A Minibinder on the Helical Surface of a Sigma Factor

The surface that the binder covered lay near the C-terminus of a sigma-70 family RNA polymerase sigma factor from Planctomycetota. It was built from short helices and their connecting loops, with a patch of leucine, isoleucine and alanine bordered by arginines. The design ranks reported here came from computed structures and computed judgments of the interface, and none was checked by experiment.

The target sequence, possibly a single domain of the protein, was: MCSEKALLDKAARGCRDSLCQIYETHKDHLLTLARGLCGDRSTAEDVVHDVFVAFAMSLPRLRVKTSLKGYLSVSVCNRVRDLARTEMRRRRDPGRFDPGPADTAAPDAHAADAELTDRLRAALEHVPLDQREVLLLRAQAGLTFEQIAQHQGISSNTARGRYRYGIDKLRSLLNRGCER

The starting binder, 69 residues long, was: SISLSEAFKILKERKEKVKDPKIAKQVQFLLNLFSQGLKEVSPENMSEEERRDFEKALEMAENFLKEAE

A model of the two together, with the target as the first chain:
Amino acid sequence: MCSEKALLDKAARGCRDSLCQIYETHKDHLLTLARGLCGDRSTAEDVVHDVFVAFAMSLPRLRVKTSLKGYLSVSVCNRVRDLARTEMRRRRDPGRFDPGPADTAAPDAHAADAELTDRLRAALEHVPLDQREVLLLRAQAGLTFEQIAQHQGISSNTARGRYRYGIDKLRSLLNRGCER
Amino acid sequence: SISLSEAFKILKERKEKVKDPKIAKQVQFLLNLFSQGLKEVSPENMSEEERRDFEKALEMAENFLKEAE
Repeated sequence: MCSEKALLDKAARGCRDSLCQIYETHKDHLLTLARGLCGDRSTAEDVVHDVFVAFAMSLPRLRVKTSLKGYLSVSVCNRVRDLARTEMRRRRDPGRFDPGPADTAAPDAHAADAELTDRLRAALEHVPLDQREVLLLRAQAGLTFEQIAQHQGISSNTARGRYRYGIDKLRSLLNRGCER
Repeated sequence: SISLSEAFKILKERKEKVKDPKIAKQVQFLLNLFSQGLKEVSPENMSEEERRDFEKALEMAENFLKEAE
């Protein structure tokens, strides 16, 4: 049974099984995070792929101060921001960005998963990105407010405020859809 | 009315019975808003605002479960 450190060391030396194990352990939660940030499934998959490629290339020098989960989650956030910057440079045309499948079919027994996924995902897409990141890094990566503040370049108190505003916004959006 | 800790335990158990893994992930996301907050704050030092943020996270998780069940 390999420790996280041992697994990282093996992957850095080119062990495919170790890198594959890291990928399989983390791909689902990273995809959830990426979907929450950018909304579009294809973009989210590209982000997760790009993060793992960059991670593999950086392994010999990697110094993880949080958890590997936390490091990869921040990497997803950074990659999403990079794509947004690139997209803004190329796109002179204002975005009619419609992230995700806004049209929900009437729920039936065969589509119960889509209903719940669409509601939470759609709600997250209406939370401002800086607040959405705080929610996602707390929920998926377990980062402290101090760590999130360092990542976002803000004070710890501002990160707590973003969390509080994000929680309030998410609750309001979910309650409105439920009407209670 | 039940304590936040008891509510969290009940919701976690209900989540484990959800058959669709995507729904379970969404509920786990909401439960993590609660449990990760406890890593930074002892219950006896929890501010009223932190407690309300935790309550809102559990409320959202419960509402999601009710609609899935």

The binder met the target through its second and third helices. From the second, Gln26, Phe29 and Leu33 lay against nonpolar target residues including Leu120, Leu135, Leu136 and Ala139, while Glu40 paired with the target's Arg138. From the third, Met60 and Phe64 rested on the target's Leu174 and its neighbors, and a series of acidic side chains faced Arg160, Arg164, Arg171 and Arg119. Each mutant was made from the best design so far, the incumbent, and compared with it. All replacements were in the binder.

The mutant Asp53→Asn ranked lower than the starting design. Asp53, on the third helix, had formed a salt bridge with the target's Arg164, though it also sat near the like charge of Asp168. Asparagine kept the size and removed the charge, and the complex could no longer be modelled with confidence. A negative charge may have been useful beside this arginine-rich stretch.

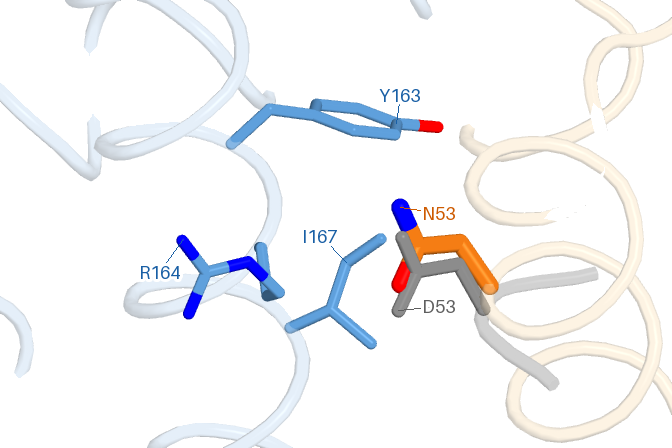
Asp53→Asn near the target's Tyr163, Arg164 and Ile167, with the old side chain gray, the new one orange and target residues blue. Throughout, dashed lines are the polar contacts of just the one model drawn; the description keeps to bonds found in a majority of the models.

Leu30→Ile also ranked lower. Leu30, on the second helix, had only grazed the target's Leu120 and Leu170, and isoleucine made no lasting contact. Elsewhere, Gln26 gained a hydrogen bond to the target's Thr117, but Asp53 lost its bridge to Arg164 and Met60 its contact with Leu170. Branching closer to the backbone may have disturbed the way the helices sat.

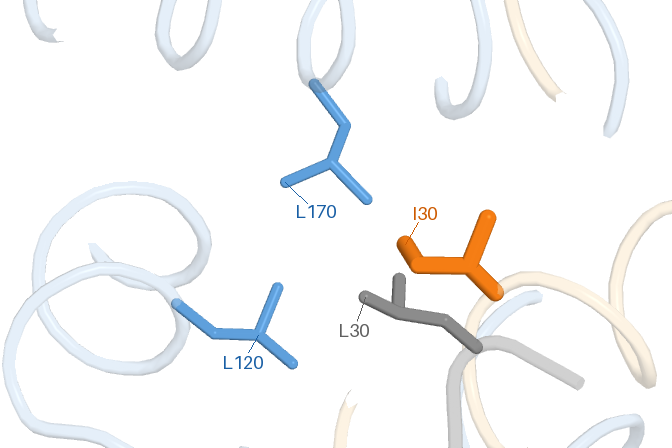
Leu30→Ile beside the target's Leu120 and Leu170.

With Ala68→Leu, the design ranked far lower. Ala68 lay in the binder's C-terminal tail without any stable hold on the target, yet the mutant had no reliable placement. The contacts did not explain the loss.

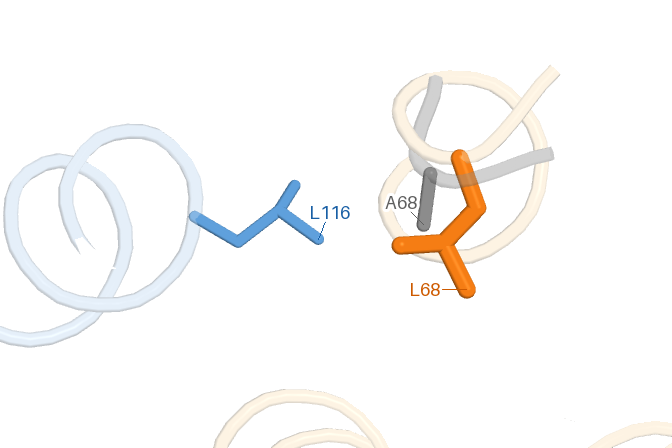
Ala68→Leu near the target's Leu116, with the mutant laid onto the earlier design's pose.

Asn63→Glu likewise ranked far lower. Asn63, on the third helix, had just brushed the target's Asn175, and with glutamate the binding mode became uncertain. An added charge close to the binder's own Glu59 and Glu67 may have been unfavorable, but so faint a contact gave little to go on.

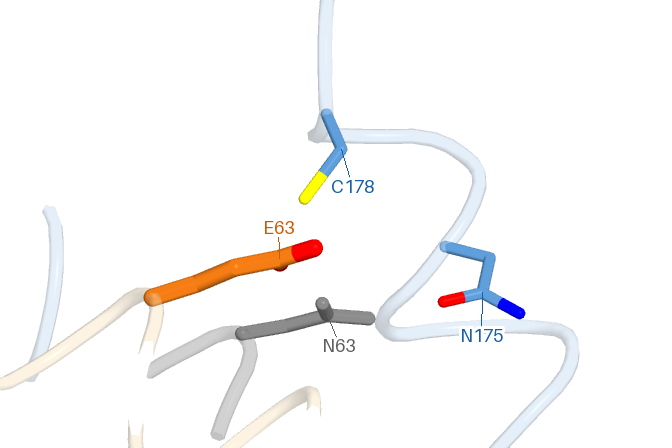
Asn63→Glu with the target's Asn175 and Cys178.

The replacement Phe29→Leu gave a mutant that ranked far lower. The ring of Phe29 had lain across the target's Leu136, Ala139 and Gln140, and no trustworthy complex emerged without it. Since leucine is also hydrophobic, the result suggested that this site needed the size or flat shape of the ring as well.

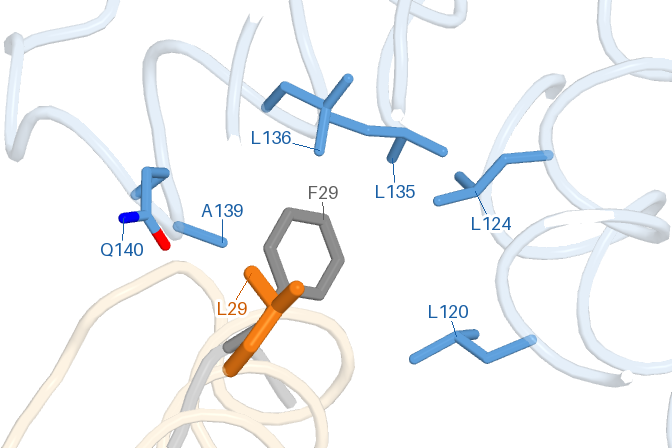
Phe29→Leu among the target's Leu120, Leu135, Leu136, Ala139 and Gln140.

A mutant combining Ser5→Glu, Phe8→Tyr and Asp53→Glu ranked higher and became the incumbent. Positions 5 and 8, on the first helix, had no persistent target contact before or after. Glu53 kept the negative charge on a longer side chain and lay against the target's Tyr163, giving up both the bridge to Arg164 and the closeness to Asp168. That bridge was therefore dispensable in this setting, although the gain could not be assigned to any one of the three replacements.

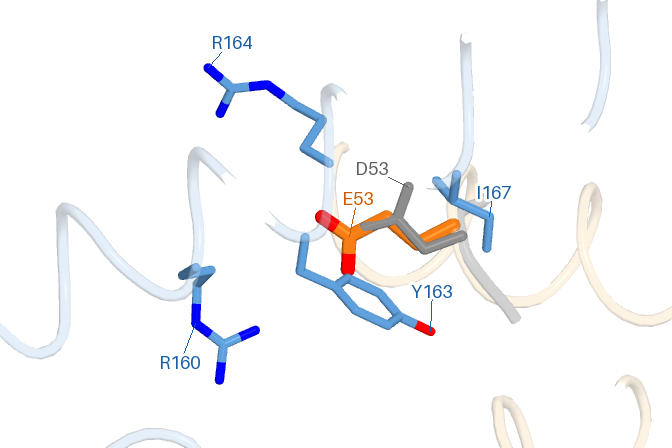
Asp53→Glu with the target's Arg160, Tyr163, Arg164 and Ile167.

Pro21→His, Phe29→Asn and Glu50→Phe together ranked far lower. Pro21 had stood clear of the target, but Phe29 had covered its Leu120, Leu136, Ala139 and Gln140, and Glu50 had paired with its Arg160. The mutant, whose position on the target was unresolved, thus lacked both a hydrophobic anchor and an ion pair. Either loss could have contributed.

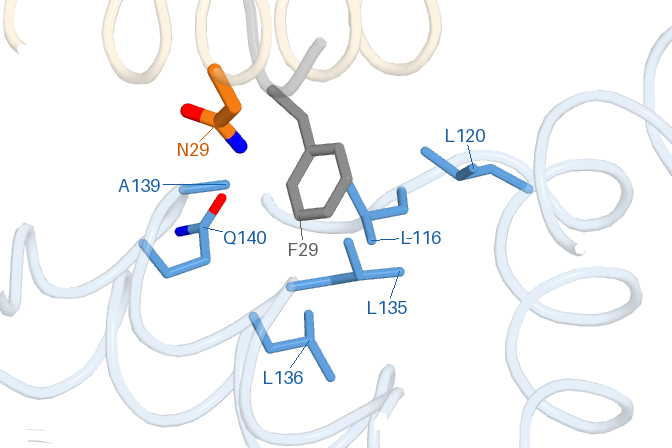
Phe29→Asn near the target's Leu120, Leu136 and Ala139, with the mutant laid onto the earlier design's pose.

Lys22→Val ranked higher and was carried forward. Both side chains, near the start of the second helix, rested against the target's Thr117, so the contact partner did not change. A compact nonpolar group may have suited the threonine's methyl better than a long, flexible, charged one, but the contacts alone did not account for the gain.

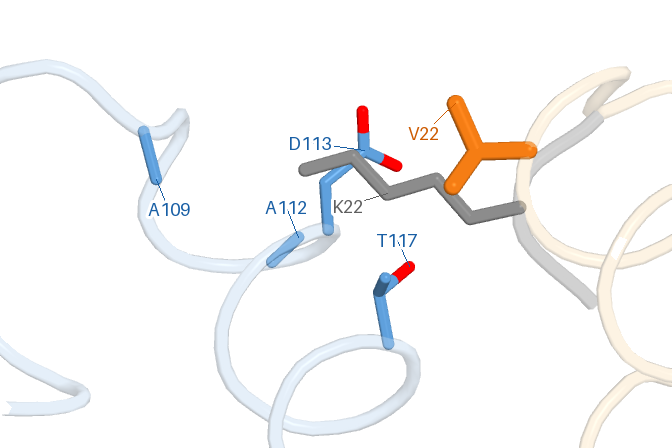
Lys22→Val beside the target's Ala112, Asp113 and Thr117.

The mutant Ala57→Leu ranked far higher and took over as the incumbent. Ala57, on the third helix, had made no regular contact with the target, whereas leucine lightly touched its Tyr163 and Ile167. On the second helix, Phe29 exchanged the target's Gln140 for Leu116, and Leu33 gained contact with Arg138. The direct contact was modest for so large an effect, which suggested that leucine filled spare room and helped seat the neighboring helix.

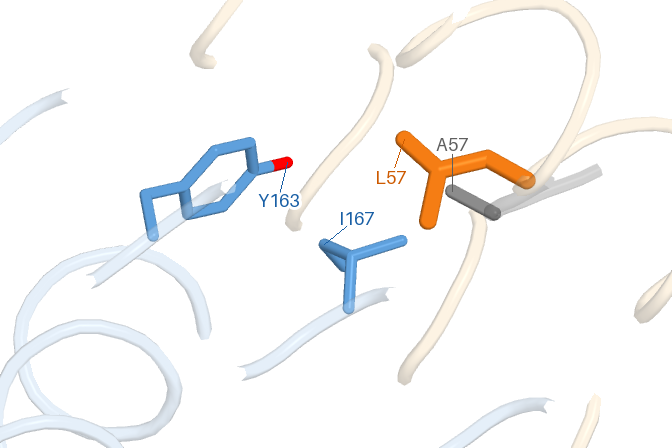
Ala57→Leu with the target's Tyr163 and Ile167.

Glu67→Gly left the rank about the same, and the incumbent stayed. Glu67, at the end of the third helix, had formed a salt bridge with the target's Arg119, which glycine could not replace. Ion pairs at the rim of an interface compete with water, and this one apparently contributed little.

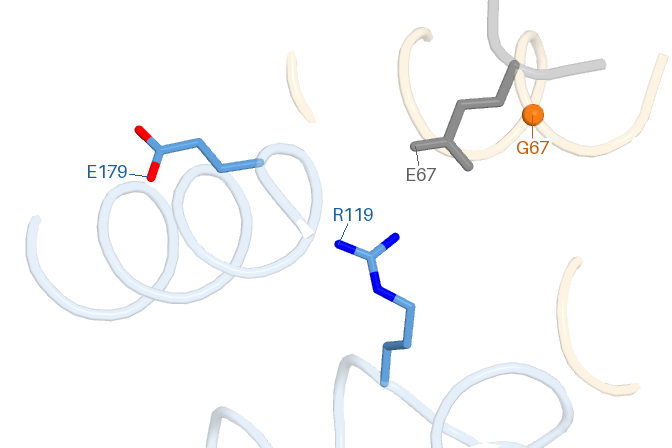
Glu67→Gly near the target's Arg119 and Glu179.

After Phe29→Gln, the design ranked far lower. In the incumbent, the ring sat among the target's Leu116, Leu120, Leu136 and Ala139, and the glutamine mutant found no dependable pose. An amide would probably have had few hydrogen-bond partners among those side chains, and like leucine and asparagine it offered less nonpolar surface than the ring.

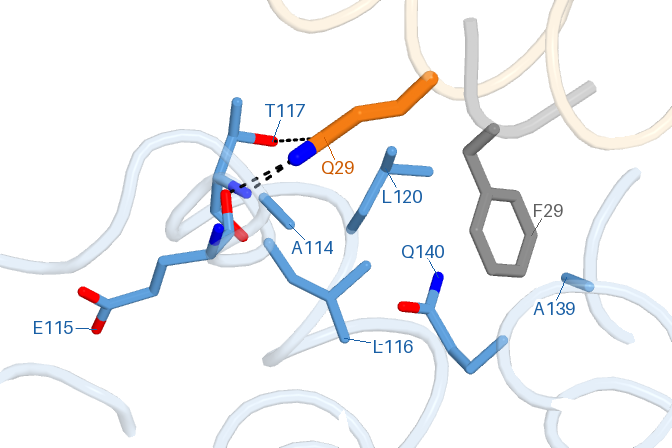
Phe29→Gln with the target's Leu116, Leu120, Ala139 and Gln140.

Gln26→Trp ranked lower. Gln26 had hydrogen-bonded to the target's Thr117 while lying along Arg119 and Leu120. Tryptophan kept Leu120 and reached Leu170 and Leu174, but gave up the hydrogen bond. Phe29 also lost the target's Leu116 and Phe64 lost Arg119, while Lys56 came near the like charge of Arg171. Although Glu53 gained a bridge to Arg164, the bulky ring seemed to cost its neighbors more than it added.

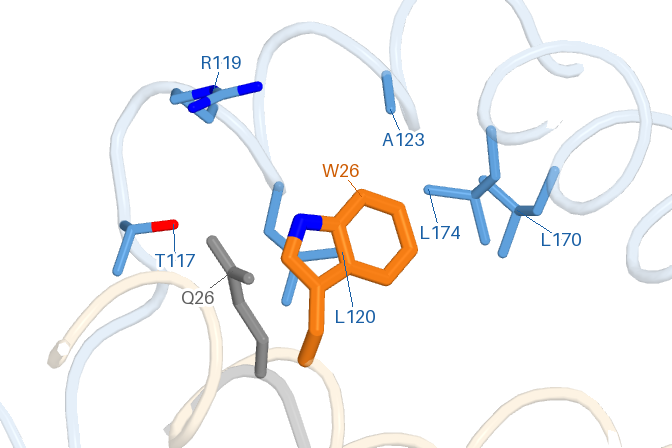
Gln26→Trp among the target's Thr117, Arg119, Leu120, Leu170 and Leu174.

The combination of Gln26→Val, Glu40→Ala and Glu49→His ranked far lower. Gln26 had bonded to the target's Thr117, Glu40 to Arg138 and the backbone of Phe145, and Glu49 to Arg164. Valine and alanine side chains cannot make such bonds, and histidine lacks the negative charge. No convincing complex was predicted, and the separate costs remained unknown.

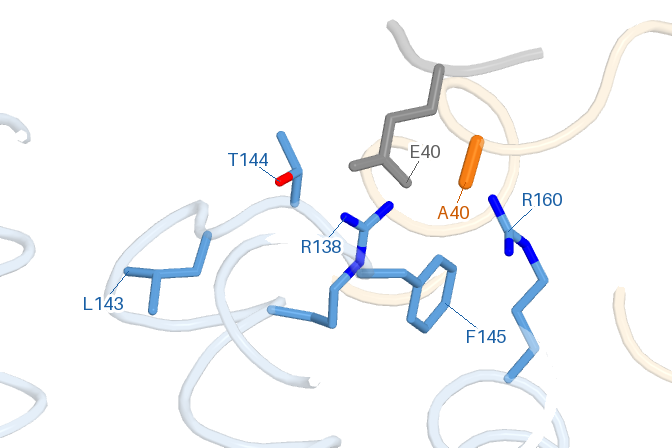
Glu40→Ala near the target's Arg138, Thr144, Phe145 and Arg160.

A mutant carrying Leu33→Ile, Glu40→Lys and Glu53→Asp also ranked far lower. Leu33 had fitted against the target's Leu135, Arg138 and Ala139, and Glu53 against Tyr163. Lysine put a positive charge where Glu40 had paired with Arg138, so repulsion was a plausible reason for the ill-defined pose. The altered branching at position 33 and the shorter reach at 53 could also have mattered.

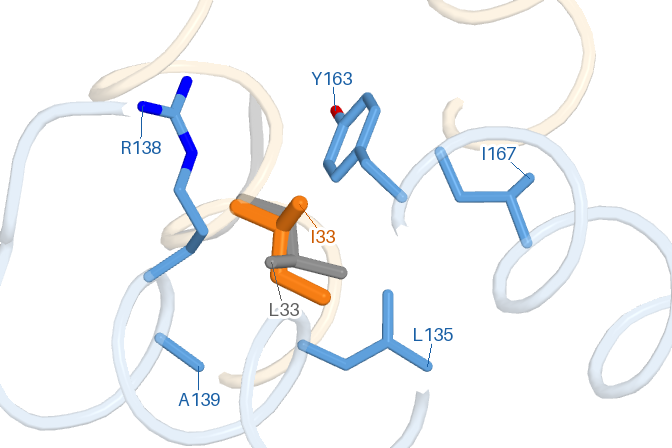
Leu33→Ile with the target's Leu135, Arg138, Ala139, Tyr163 and Ile167.

On its own, Leu33→Tyr ranked far lower. Leucine had nestled against the target's Leu135, Ala139 and the stem of Arg138, and with tyrosine the binder could not be placed securely. The site probably had a close shape requirement that a rigid ring with a polar tip did not meet.

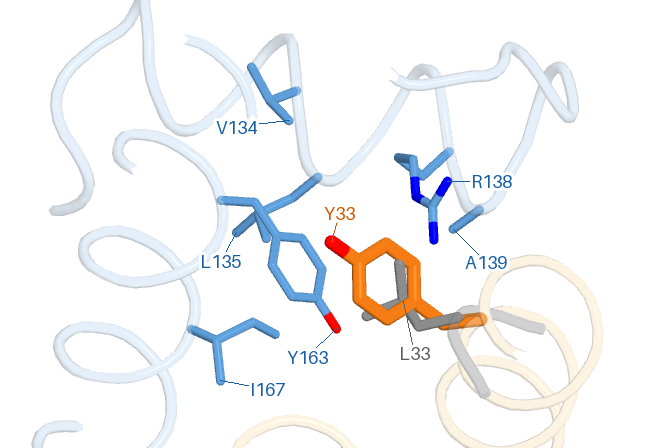
Leu33→Tyr among the target's Val134, Leu135, Arg138, Ala139 and Tyr163.

Gly37→Leu, Met60→Leu and Glu67→Gly together ranked about level with the incumbent, which was retained. Gly37 had scarcely met the target's Arg138, whereas Leu37 lay against Phe145 and Tyr163. Leu60 kept Arg171 and traded Leu170 for Leu174, and Gly67 again gave up the bridge to Arg119. Elsewhere, Lys25 bonded to the backbone of the target's Ala114, but Lys56 approached Arg171, Leu33 lost Leu135, Glu50 lost its bridge to Arg160 and Phe64 lost Arg119. Gains and losses may have cancelled.

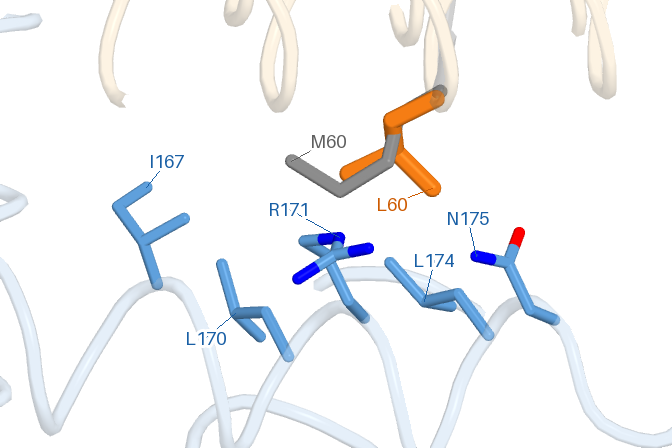
Met60→Leu with the target's Ile167, Leu170, Arg171 and Leu174.

With Gln26→Asn, Phe29→Val and Leu33→Trp, the mutant ranked far lower. Asn26 still bonded to the target's Thr117 but no longer reached Arg119 or Leu120, and Val29 kept only Leu120. Trp33 spread across Leu116, Leu135, Ala139 and Leu170 and hydrogen-bonded to Gln140. Meanwhile, the binder's Val22 lost Thr117, Asn32 lost its packing and backbone bond with Ala139, and Lys56 neared Arg171. Moving the aromatic bulk one turn along the helix apparently failed to reproduce the original fit.

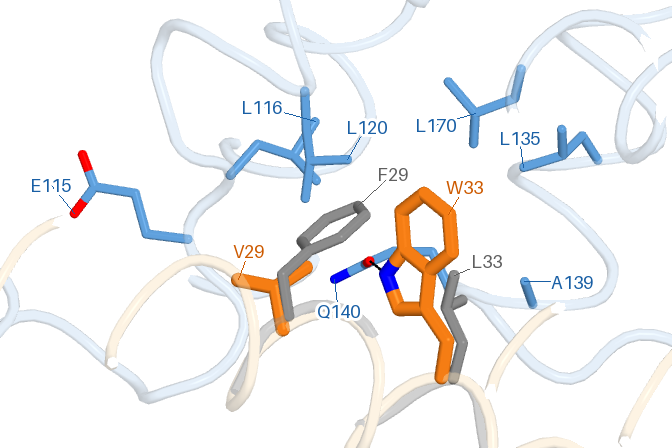
Leu33→Trp and Phe29→Val near the target's Leu116, Leu120, Leu135, Ala139 and Gln140, with the old binder laid onto the new pose.

The set Phe29→His, Leu33→Ile and Glu40→Gln ranked far lower. Histidine offered a smaller, more polar ring to the target's leucines, isoleucine changed the shape presented to Leu135 and Ala139, and glutamine removed the charge that had paired with Arg138. The prediction settled on no credible arrangement, and these individually conservative changes could not be told apart in their effects.

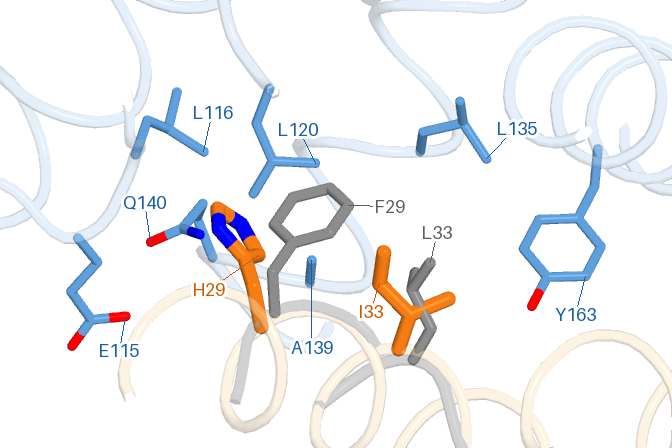
Phe29→His and Leu33→Ile near the target's Leu120, Leu135, Ala139 and Tyr163, with the mutant laid onto the earlier design's pose.

The best design overall carried Ser5→Glu, Phe8→Tyr, Lys22→Val, Asp53→Glu and Ala57→Leu. It ranked far higher than the starting binder, and its interface was predicted with confidence.

Its sequence was: SISLEEAYKILKERKEKVKDPVIAKQVQFLLNLFSQGLKEVSPENMSEEERREFEKLLEMAENFLKEAE

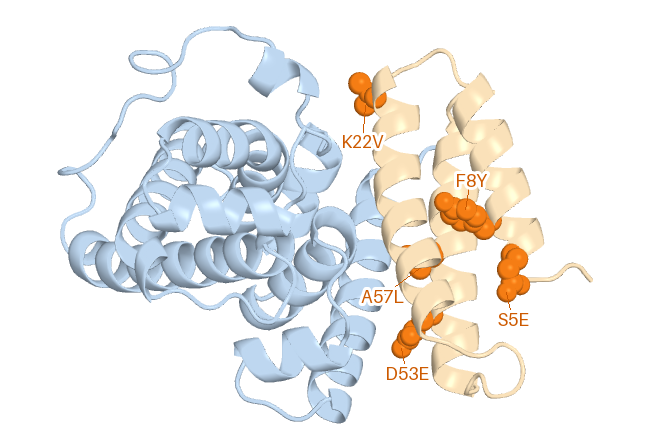
The whole final complex, with the target pale blue, the binder pale orange and side chains that differ from the start as orange spheres.

On this target, the predictions favored a closely fitted hydrophobic center, with the binder's Phe29 over the target's Leu116, Leu120, Leu136 and Ala139, and its Leu33 against Leu135, Arg138 and Ala139. Every mutant that altered either ranked far lower, with direct evidence against leucine or glutamine at 29 and tyrosine at 33. The clearest gain came from leucine at 57, near the target's Tyr163 and Ile167, followed by valine at 22, beside Thr117. Glutamine was preferred to tryptophan at 26, and leucine to isoleucine at 30.

Around that center, the predictions favored acidic binder residues along the target's arginines: Glu40 at Arg138, Glu49 at Arg164, Glu50 at Arg160 and Glu53 nearby against Tyr163. Evidence for these came mostly from combined replacements, and the bridge from Glu67 to Arg119 was expendable. The changes to avoid were those that reshaped the hydrophobic anchors or removed the charge at 40 or 53, along with glutamate at 63 and leucine at 68, which fared poorly although those positions had little or no contact with the target.